Biochemist: How does a binder cover exposed hydrophobic side chains when acidic and polar groups sit right beside them? That is the problem posed by a helix and its neighbouring strand in a DUF1659 domain-containing protein from Clostridiaceae. Our binder is a nanobody, numbered sequentially rather than by an antibody scheme.

The target sequence is: MPVNVTPLDSKLKITFSLGTDSNGKEMTQVKTYTGIKASAADEDVYSIADILTSLQSNDVIRVGRLDEKEMTQA

The starting nanobody is: QVQLVESGGGLVQPGGSLRLSCAASGFTFSDIHMTWVRQAPGKGPEWIAVILKNGVDNRTDSTKGRFTISRDNAKNTLYLQMTSLKPEDTALYYCAKFDKRRKELDYRGPGTQVTVSS

Structural biologist: Every structure and outcome we discuss is a computed prediction, with no measurement behind it. Each round mutates the baseline, meaning the best design so far.

Biochemist: Binder L52, in CDR2, rests against D44, S47 and I48 of the target helix. Is binding weaker or stronger with L52R?

Structural biologist: Much weaker, by prediction. No reliable pose emerges, so I can only infer that arginine is too long or too charged for this spot, despite the nearby acid.

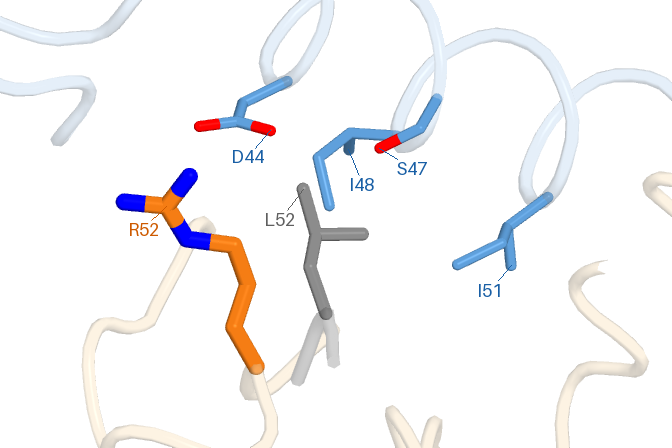
L52R is shown near target D44, S47, I48 and I51, with the old side chain gray, the new one orange and target residues blue. In every panel, a dashed line is a polar contact in that particular model; the discussion ignores those that don't recur across predictions.

Biochemist: Suppose I say that L52K, replacing the same leucine, would impair recognition. True?

Structural biologist: True, predicted recognition suffers badly. The binder's placement is again uncertain, which suggests that a neighbouring carboxylate is not enough to accommodate a long cation.

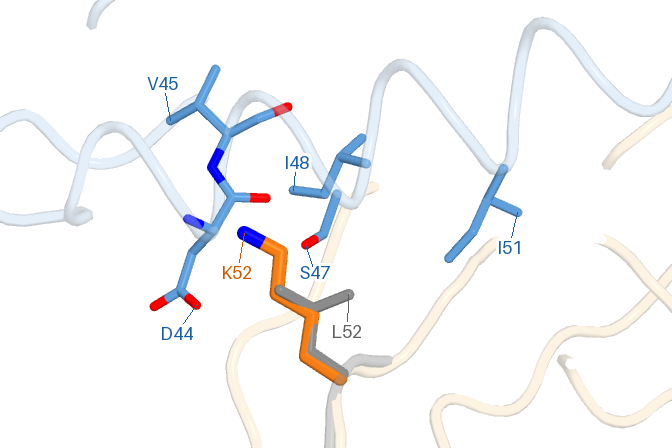
L52K is laid onto the earlier pose beside target D44, S47, I48 and I51.

Biochemist: Binder H33 in CDR1 contacts target I51, while E104 in CDR3 grazes target S54. How do H33V and E104H together affect the thermodynamic favourability of binding?

Structural biologist: It is predicted to go down. With two mutations and no trustworthy pose, I cannot assign the loss to either.

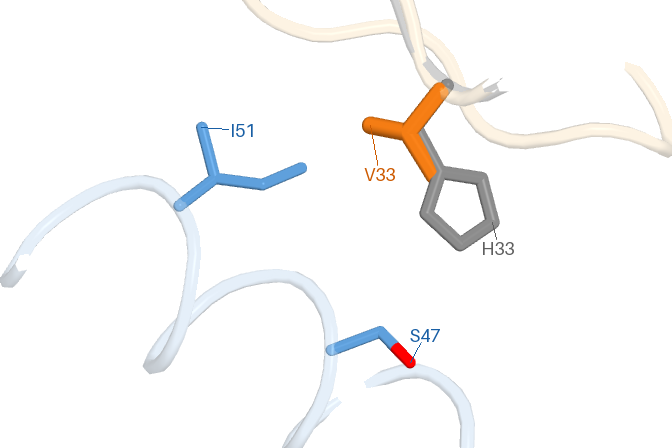
H33V is laid onto the earlier pose near target S47 and I51.

Biochemist: H33K with L52S changes both the histidine on target I51 and the leucine on target D44, S47 and I48. Is the interaction likely to be reinforced?

Structural biologist: No, it is predicted to be severely undermined. There is no dependable geometry to explain why, and the starting design remains the baseline.

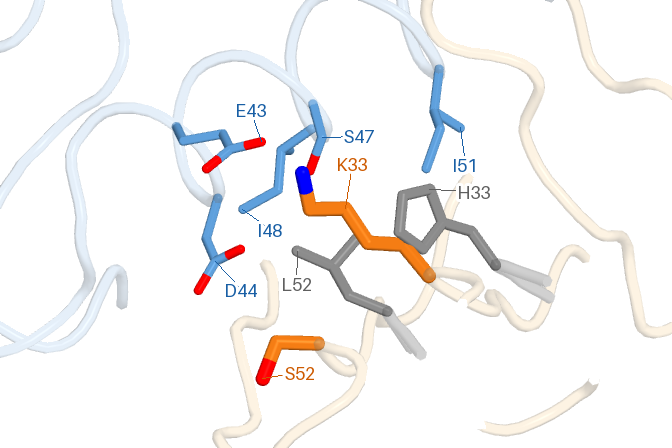
H33K and L52S are shown with target E43, D44, S47, I48 and I51.

Biochemist: L52T puts a small, branched alcohol in place of that leucine. Weaker or stronger?

Structural biologist: Much stronger in the prediction, and it becomes the baseline. T52 hydrogen-bonds to target D44 while still packing against it and I48. Binder H33, N54 and V56 gain packing with target S47, D44 and A40 respectively, though binder N58 leaves target I36. Threonine probably suits this boundary because it offers a hydroxyl to the acid and a methyl to the hydrophobic surface.

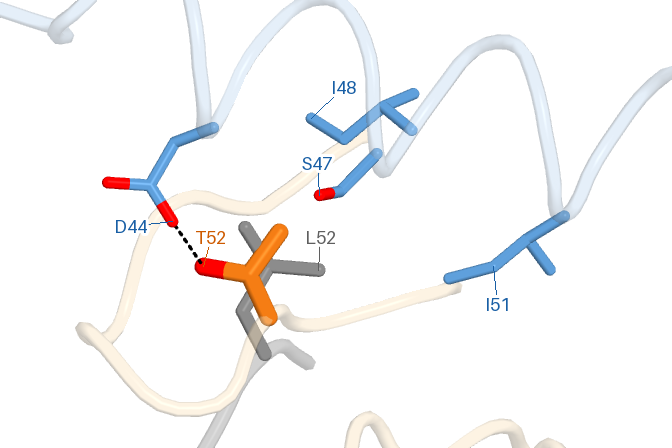
L52T is shown beside target D44, S47, I48 and I51.

Biochemist: Binder D57 in CDR2 only brushes target G35 and I48. Would D57T impair recognition?

Structural biologist: No, predicted recognition improves, so T57 joins T52 in the baseline. Its contacts are just as faint, and binder K64 loses a hydrogen bond to target T34, so contacts don't explain the gain. Removing a negative charge near an acidic helix might help.

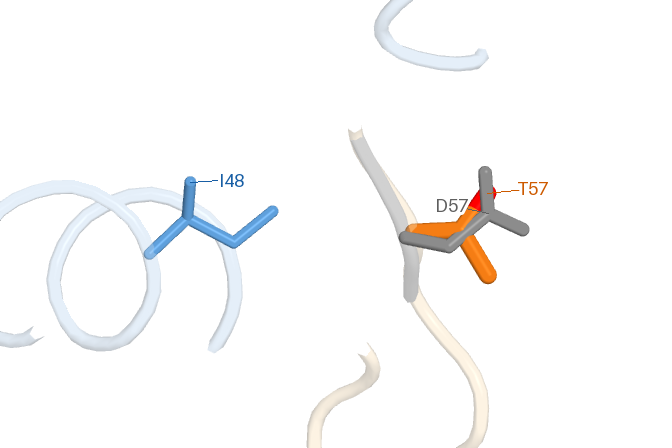
D57T is shown with target I48.

Biochemist: Binder T52 bonds to target D44 and touches I48, and V56 in CDR2 lies against target A40, D44 and I48. What do T52S and V56F do to the favourability of binding?

Structural biologist: Computed favourability drops sharply. The pose shifts: S52 keeps only target I48, and F56 meets target Y33, T34, I36 and I48. Binder K53 gains a salt bridge to target D44, but binder positions 52 and 54 both lose their hydrogen bonds to it. The larger ring, the missing methyl or both may displace the loop.

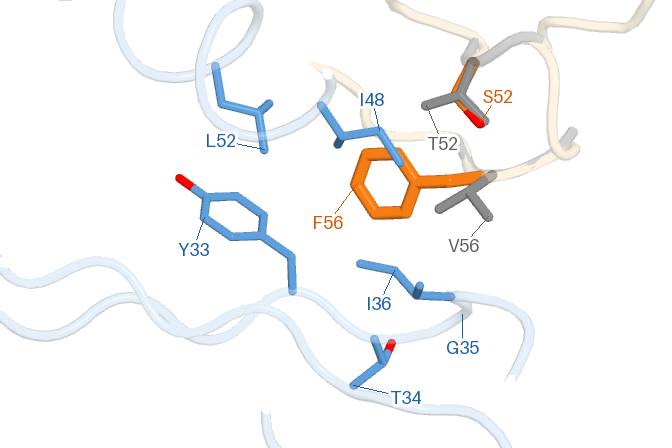
V56F and T52S are shown near target Y33, T34, I36 and I48, with the old binder laid onto the new pose.

Biochemist: Is T57I likely to reinforce the interaction, given that the threonine hardly reaches target G35 and I48?

Structural biologist: No, the prediction leaves it about as it is, and T57 stays. Isoleucine makes the same marginal contacts, and binder K64 regains its bond to target T34. That fits the idea that losing aspartate matters more than gaining a hydroxyl.

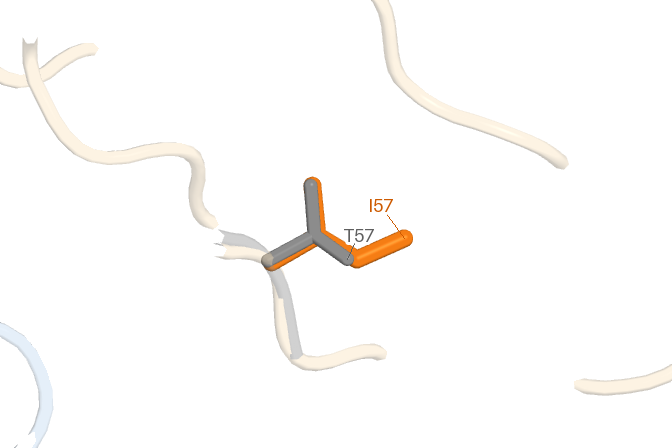
T57I is shown with no target residue close enough to draw.

Biochemist: Binder N58 in CDR2 hydrogen-bonds to the backbone of target T34 and touches I48. L105 in CDR3 sits on target L55. Weaker or stronger with N58L and L105I?

Structural biologist: Stronger, as modelled, and both enter the baseline. L58 trades the hydrogen bond for packing across target Y33, I36 and I48, while I105 keeps target L55. Binder F98 and K103 add packing with target S54 and D50 respectively, and V56 loses target I48. Filling the hydrophobic patch between strand and helix plausibly helps, but this round cannot divide the credit.

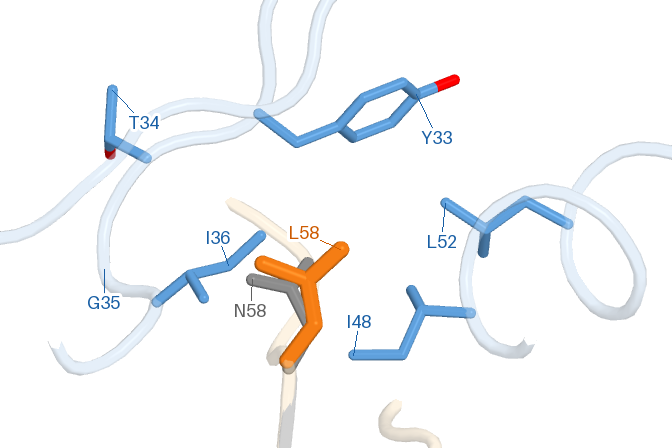
N58L is shown among target Y33, T34, I36, I48 and L52.

Biochemist: Binder V56 now touches target A40 and D44. How does V56Y bear on the claim that a mutation here would impair recognition?

Structural biologist: The claim holds, as predicted recognition is impaired. Tyrosine keeps those partners, reaches target I36, K37 and I48, and hydrogen-bonds to the K37 backbone. However, binder N54 stops packing against target D44. Perhaps fitting the ring costs the loop more than the added contacts repay.

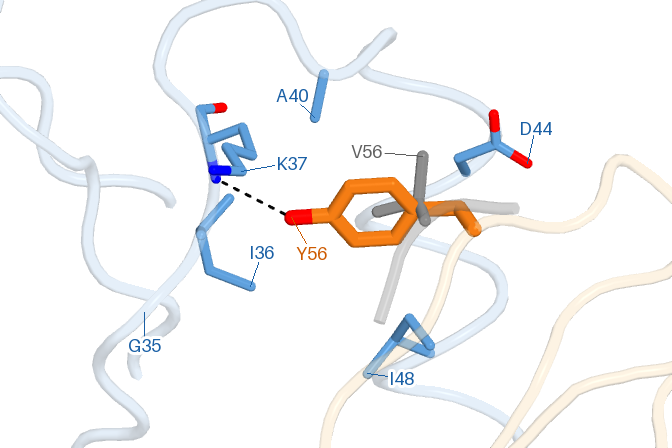
V56Y is shown with target I36, K37, A40, D44 and I48.

Biochemist: L58V shortens the binder side chain that spans target Y33, I36 and I48. How is favourability affected?

Structural biologist: It goes down in the prediction. Valine retains target Y33 and I48 but misses I36, and binder V56 exchanges target A40 for I48. Valine seems too short to cover the patch.

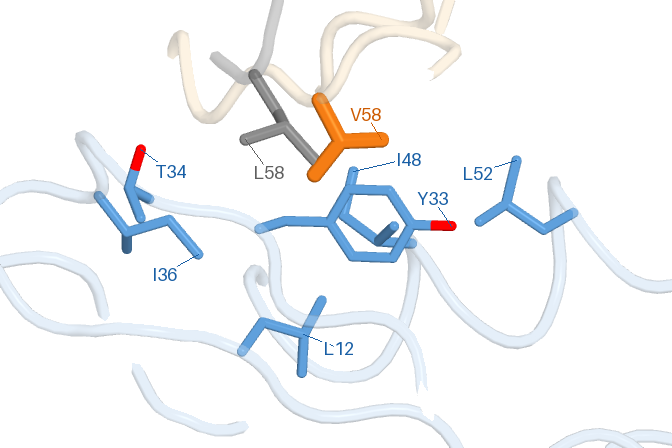
L58V is shown near target L12, Y33, I36, I48 and L52.

Biochemist: Would L58F, offering that same patch more surface than leucine does, reinforce the interaction?

Structural biologist: No, it is expected to undermine it greatly. Phenylalanine keeps leucine's partners and adds target L52, but the binder's framework W47 loses contact with target Y33. The ring probably crowds a surface that the two binder residues have to share.

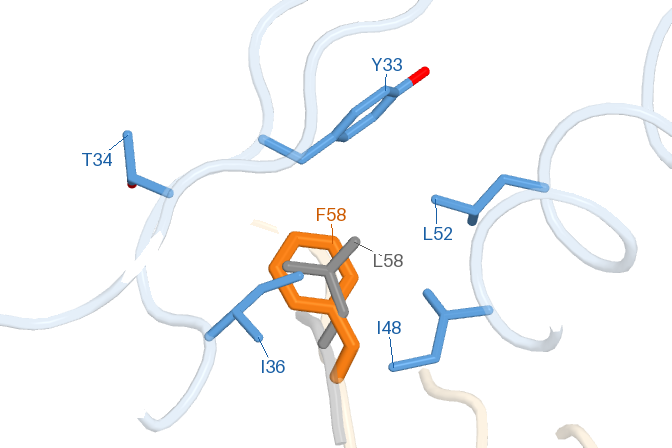
L58F is shown among target Y33, T34, I36, I48 and L52.

Biochemist: Binder E104 just skims target S54. Weaker or stronger with E104L?

Structural biologist: Neither, as predicted binding is about the same, and the baseline keeps E104. Leucine also makes only glancing contact with that serine, so the position is probably too peripheral for this swap to matter.

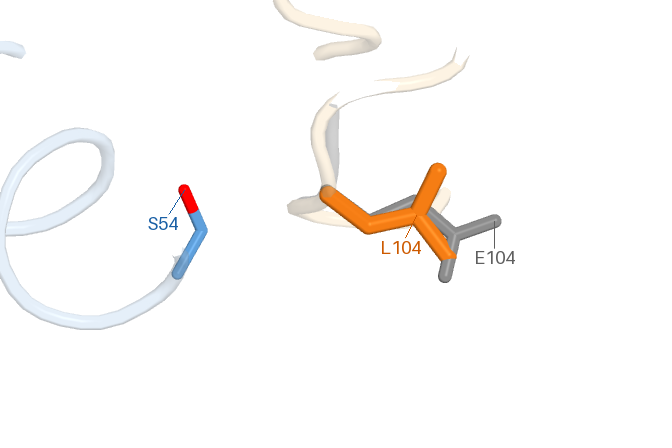
E104L is shown beside target S54.

Biochemist: L58I only rearranges the leucine lying on target Y33, I36 and I48. It would impair recognition: true or not?

Structural biologist: True, according to the prediction. Isoleucine touches the same residues, but target I48 loses binder V50 and gains binder V56. Branching closer to the backbone may disturb the neighbours' packing even at equal size.

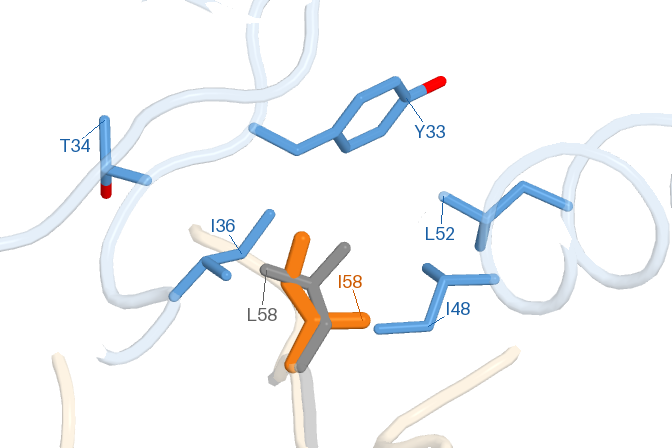
L58I is shown with target Y33, T34, I36, I48 and L52.

Biochemist: Binder T52 has its hydrogen bond to target D44 and its contact with I48. What happens to favourability with T52D?

Structural biologist: It is computed to fall. Aspartate still lies against target D44, but the hydrogen bond and the I48 contact are gone. Two negative charges now sit close together and probably repel.

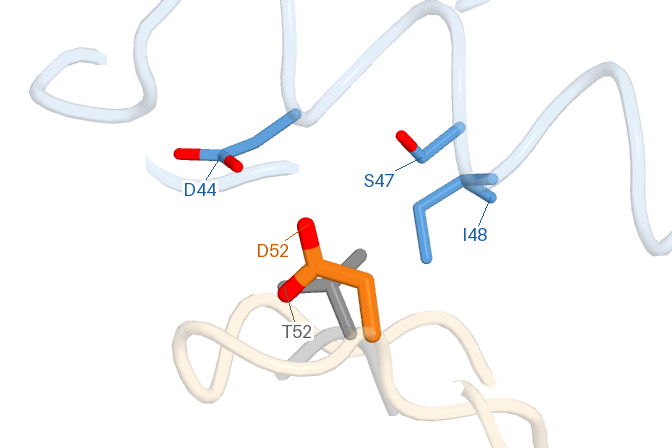
T52D is shown near target D44, S47 and I48.

Biochemist: Now pair L58F with I105L, changing the leucine on target Y33, I36 and I48 and the isoleucine on target L55. Is reinforcement likely?

Structural biologist: No, the modelled interaction is far weaker. F58 again adds target L52 while binder W47 loses target Y33. L105 holds target L55, but binder F98 loses target S54. Since L58F alone brings a large predicted loss, this says little about which isomer is preferable at 105.

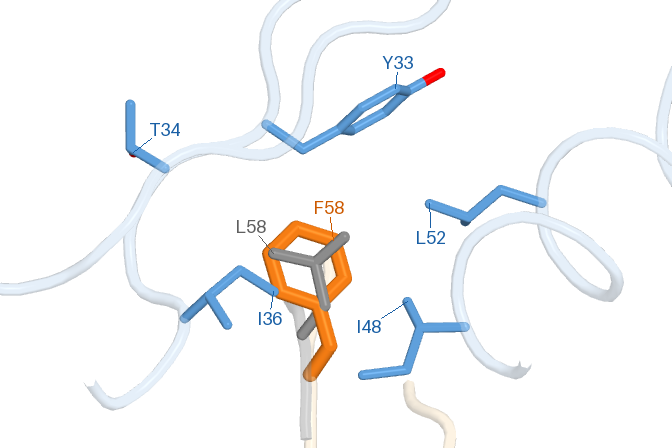
L58F is shown beside target Y33, T34, I36, I48 and L52.

Biochemist: In CDR3, F98 covers target D50, I51 and S54, and I105 meets target L55. Weaker or stronger with F98M and I105Y?

Structural biologist: Predicted binding is weaker. M98 retains only target I51, Y105 finds no stable contact, and binder K103 loses both its packing and its salt bridge with target D50. The loop's hold on the helix appears to loosen, though either mutation could be responsible.

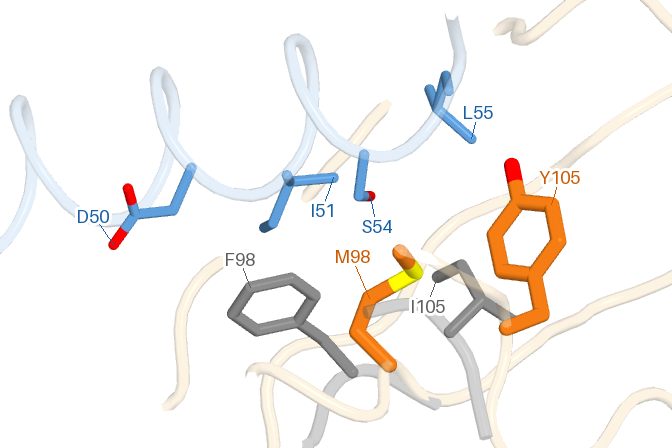
F98M and I105Y are shown with target D50, I51, S54 and L55.

Biochemist: L58R introduces a charge where leucine contacts target Y33, I36 and I48. Is it true that recognition would be impaired?

Structural biologist: True, and heavily so in the prediction. Arginine touches target Y33 and I48 and hydrogen-bonds to the T34 backbone, but misses I36, and binder W47 loses target Y33. The bond probably cannot pay for placing a long, charged group on a hydrophobic patch.

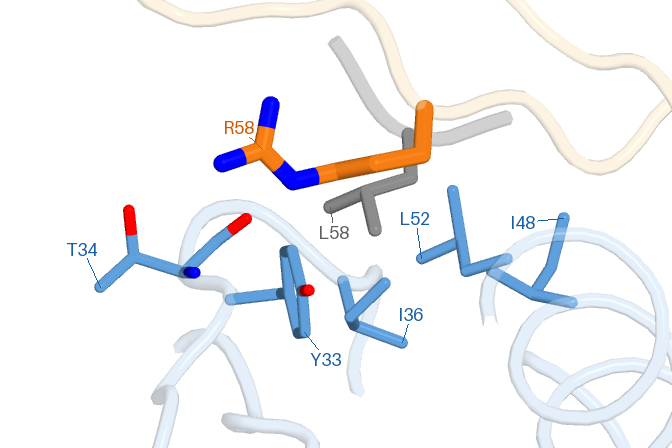
L58R is shown among target Y33, T34, I36, I48 and L52.

Biochemist: How does favourability respond to L58H, which replaces that leucine with a small polar ring?

Structural biologist: It is expected to go down. Histidine keeps target Y33, I36 and I48 and bonds to the T34 backbone, yet binder W47 again parts from target Y33. As with phenylalanine and arginine, the new side chain seems to gain a contact at its neighbour's expense.

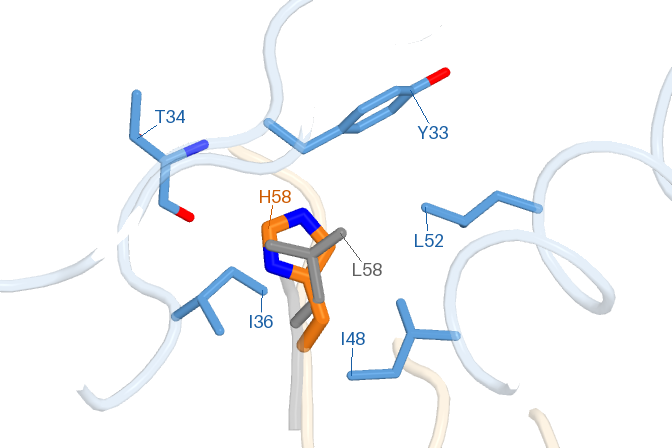
L58H is shown near target Y33, T34, I36, I48 and L52.

Biochemist: Which design comes out best overall?

Structural biologist: The one carrying L52T, D57T, N58L and L105I. It is predicted to bind far better than the start, and its interface is modelled with confidence.

Its sequence is: QVQLVESGGGLVQPGGSLRLSCAASGFTFSDIHMTWVRQAPGKGPEWIAVITKNGVTLRTDSTKGRFTISRDNAKNTLYLQMTSLKPEDTALYYCAKFDKRRKEIDYRGPGTQVTVSS

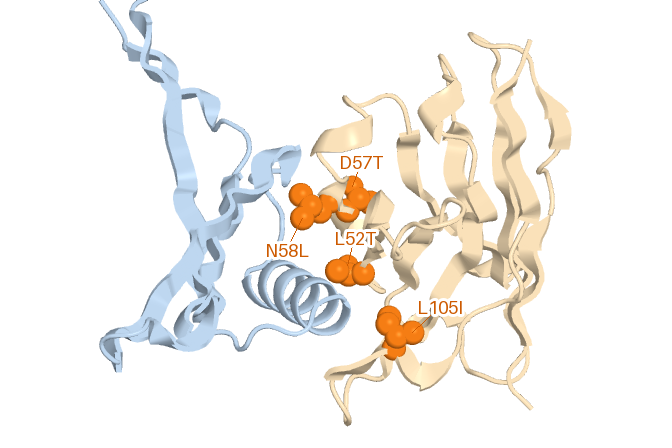
The whole final complex is shown with the target pale blue, the binder pale orange and the side chains that differ from the start as orange spheres.

Biochemist: So what does this target want from a binder?

Structural biologist: The predictions favor compact, neutral hydrogen-bond donors at target D44, supplied by binder T52 and N54. Beside them, they favor closely fitted hydrophobic packing: binder L58 across target Y33, I36 and I48, with room left for W47 on target Y33, L52 and L55, and for V50 on target I48 and I51. Binder 56 does best as a small valine, and 57 as an uncharged residue.

Along the helix, the favored design has binder H33 bonding to target S47 and touching I51, F98 covering target D50, I51 and S54, K103 forming a salt bridge with target D50, and an aliphatic residue at 105 on target L55. Those preferences are less certain, because none of these positions is mutated alone.

The predictions argue against either charge at binder 52, aromatic bulk at 56, and shorter, beta-branched, aromatic or charged replacements for leucine at 58. On this surface, a side chain that adds contacts can still lower predicted affinity, so check what its neighbours give up.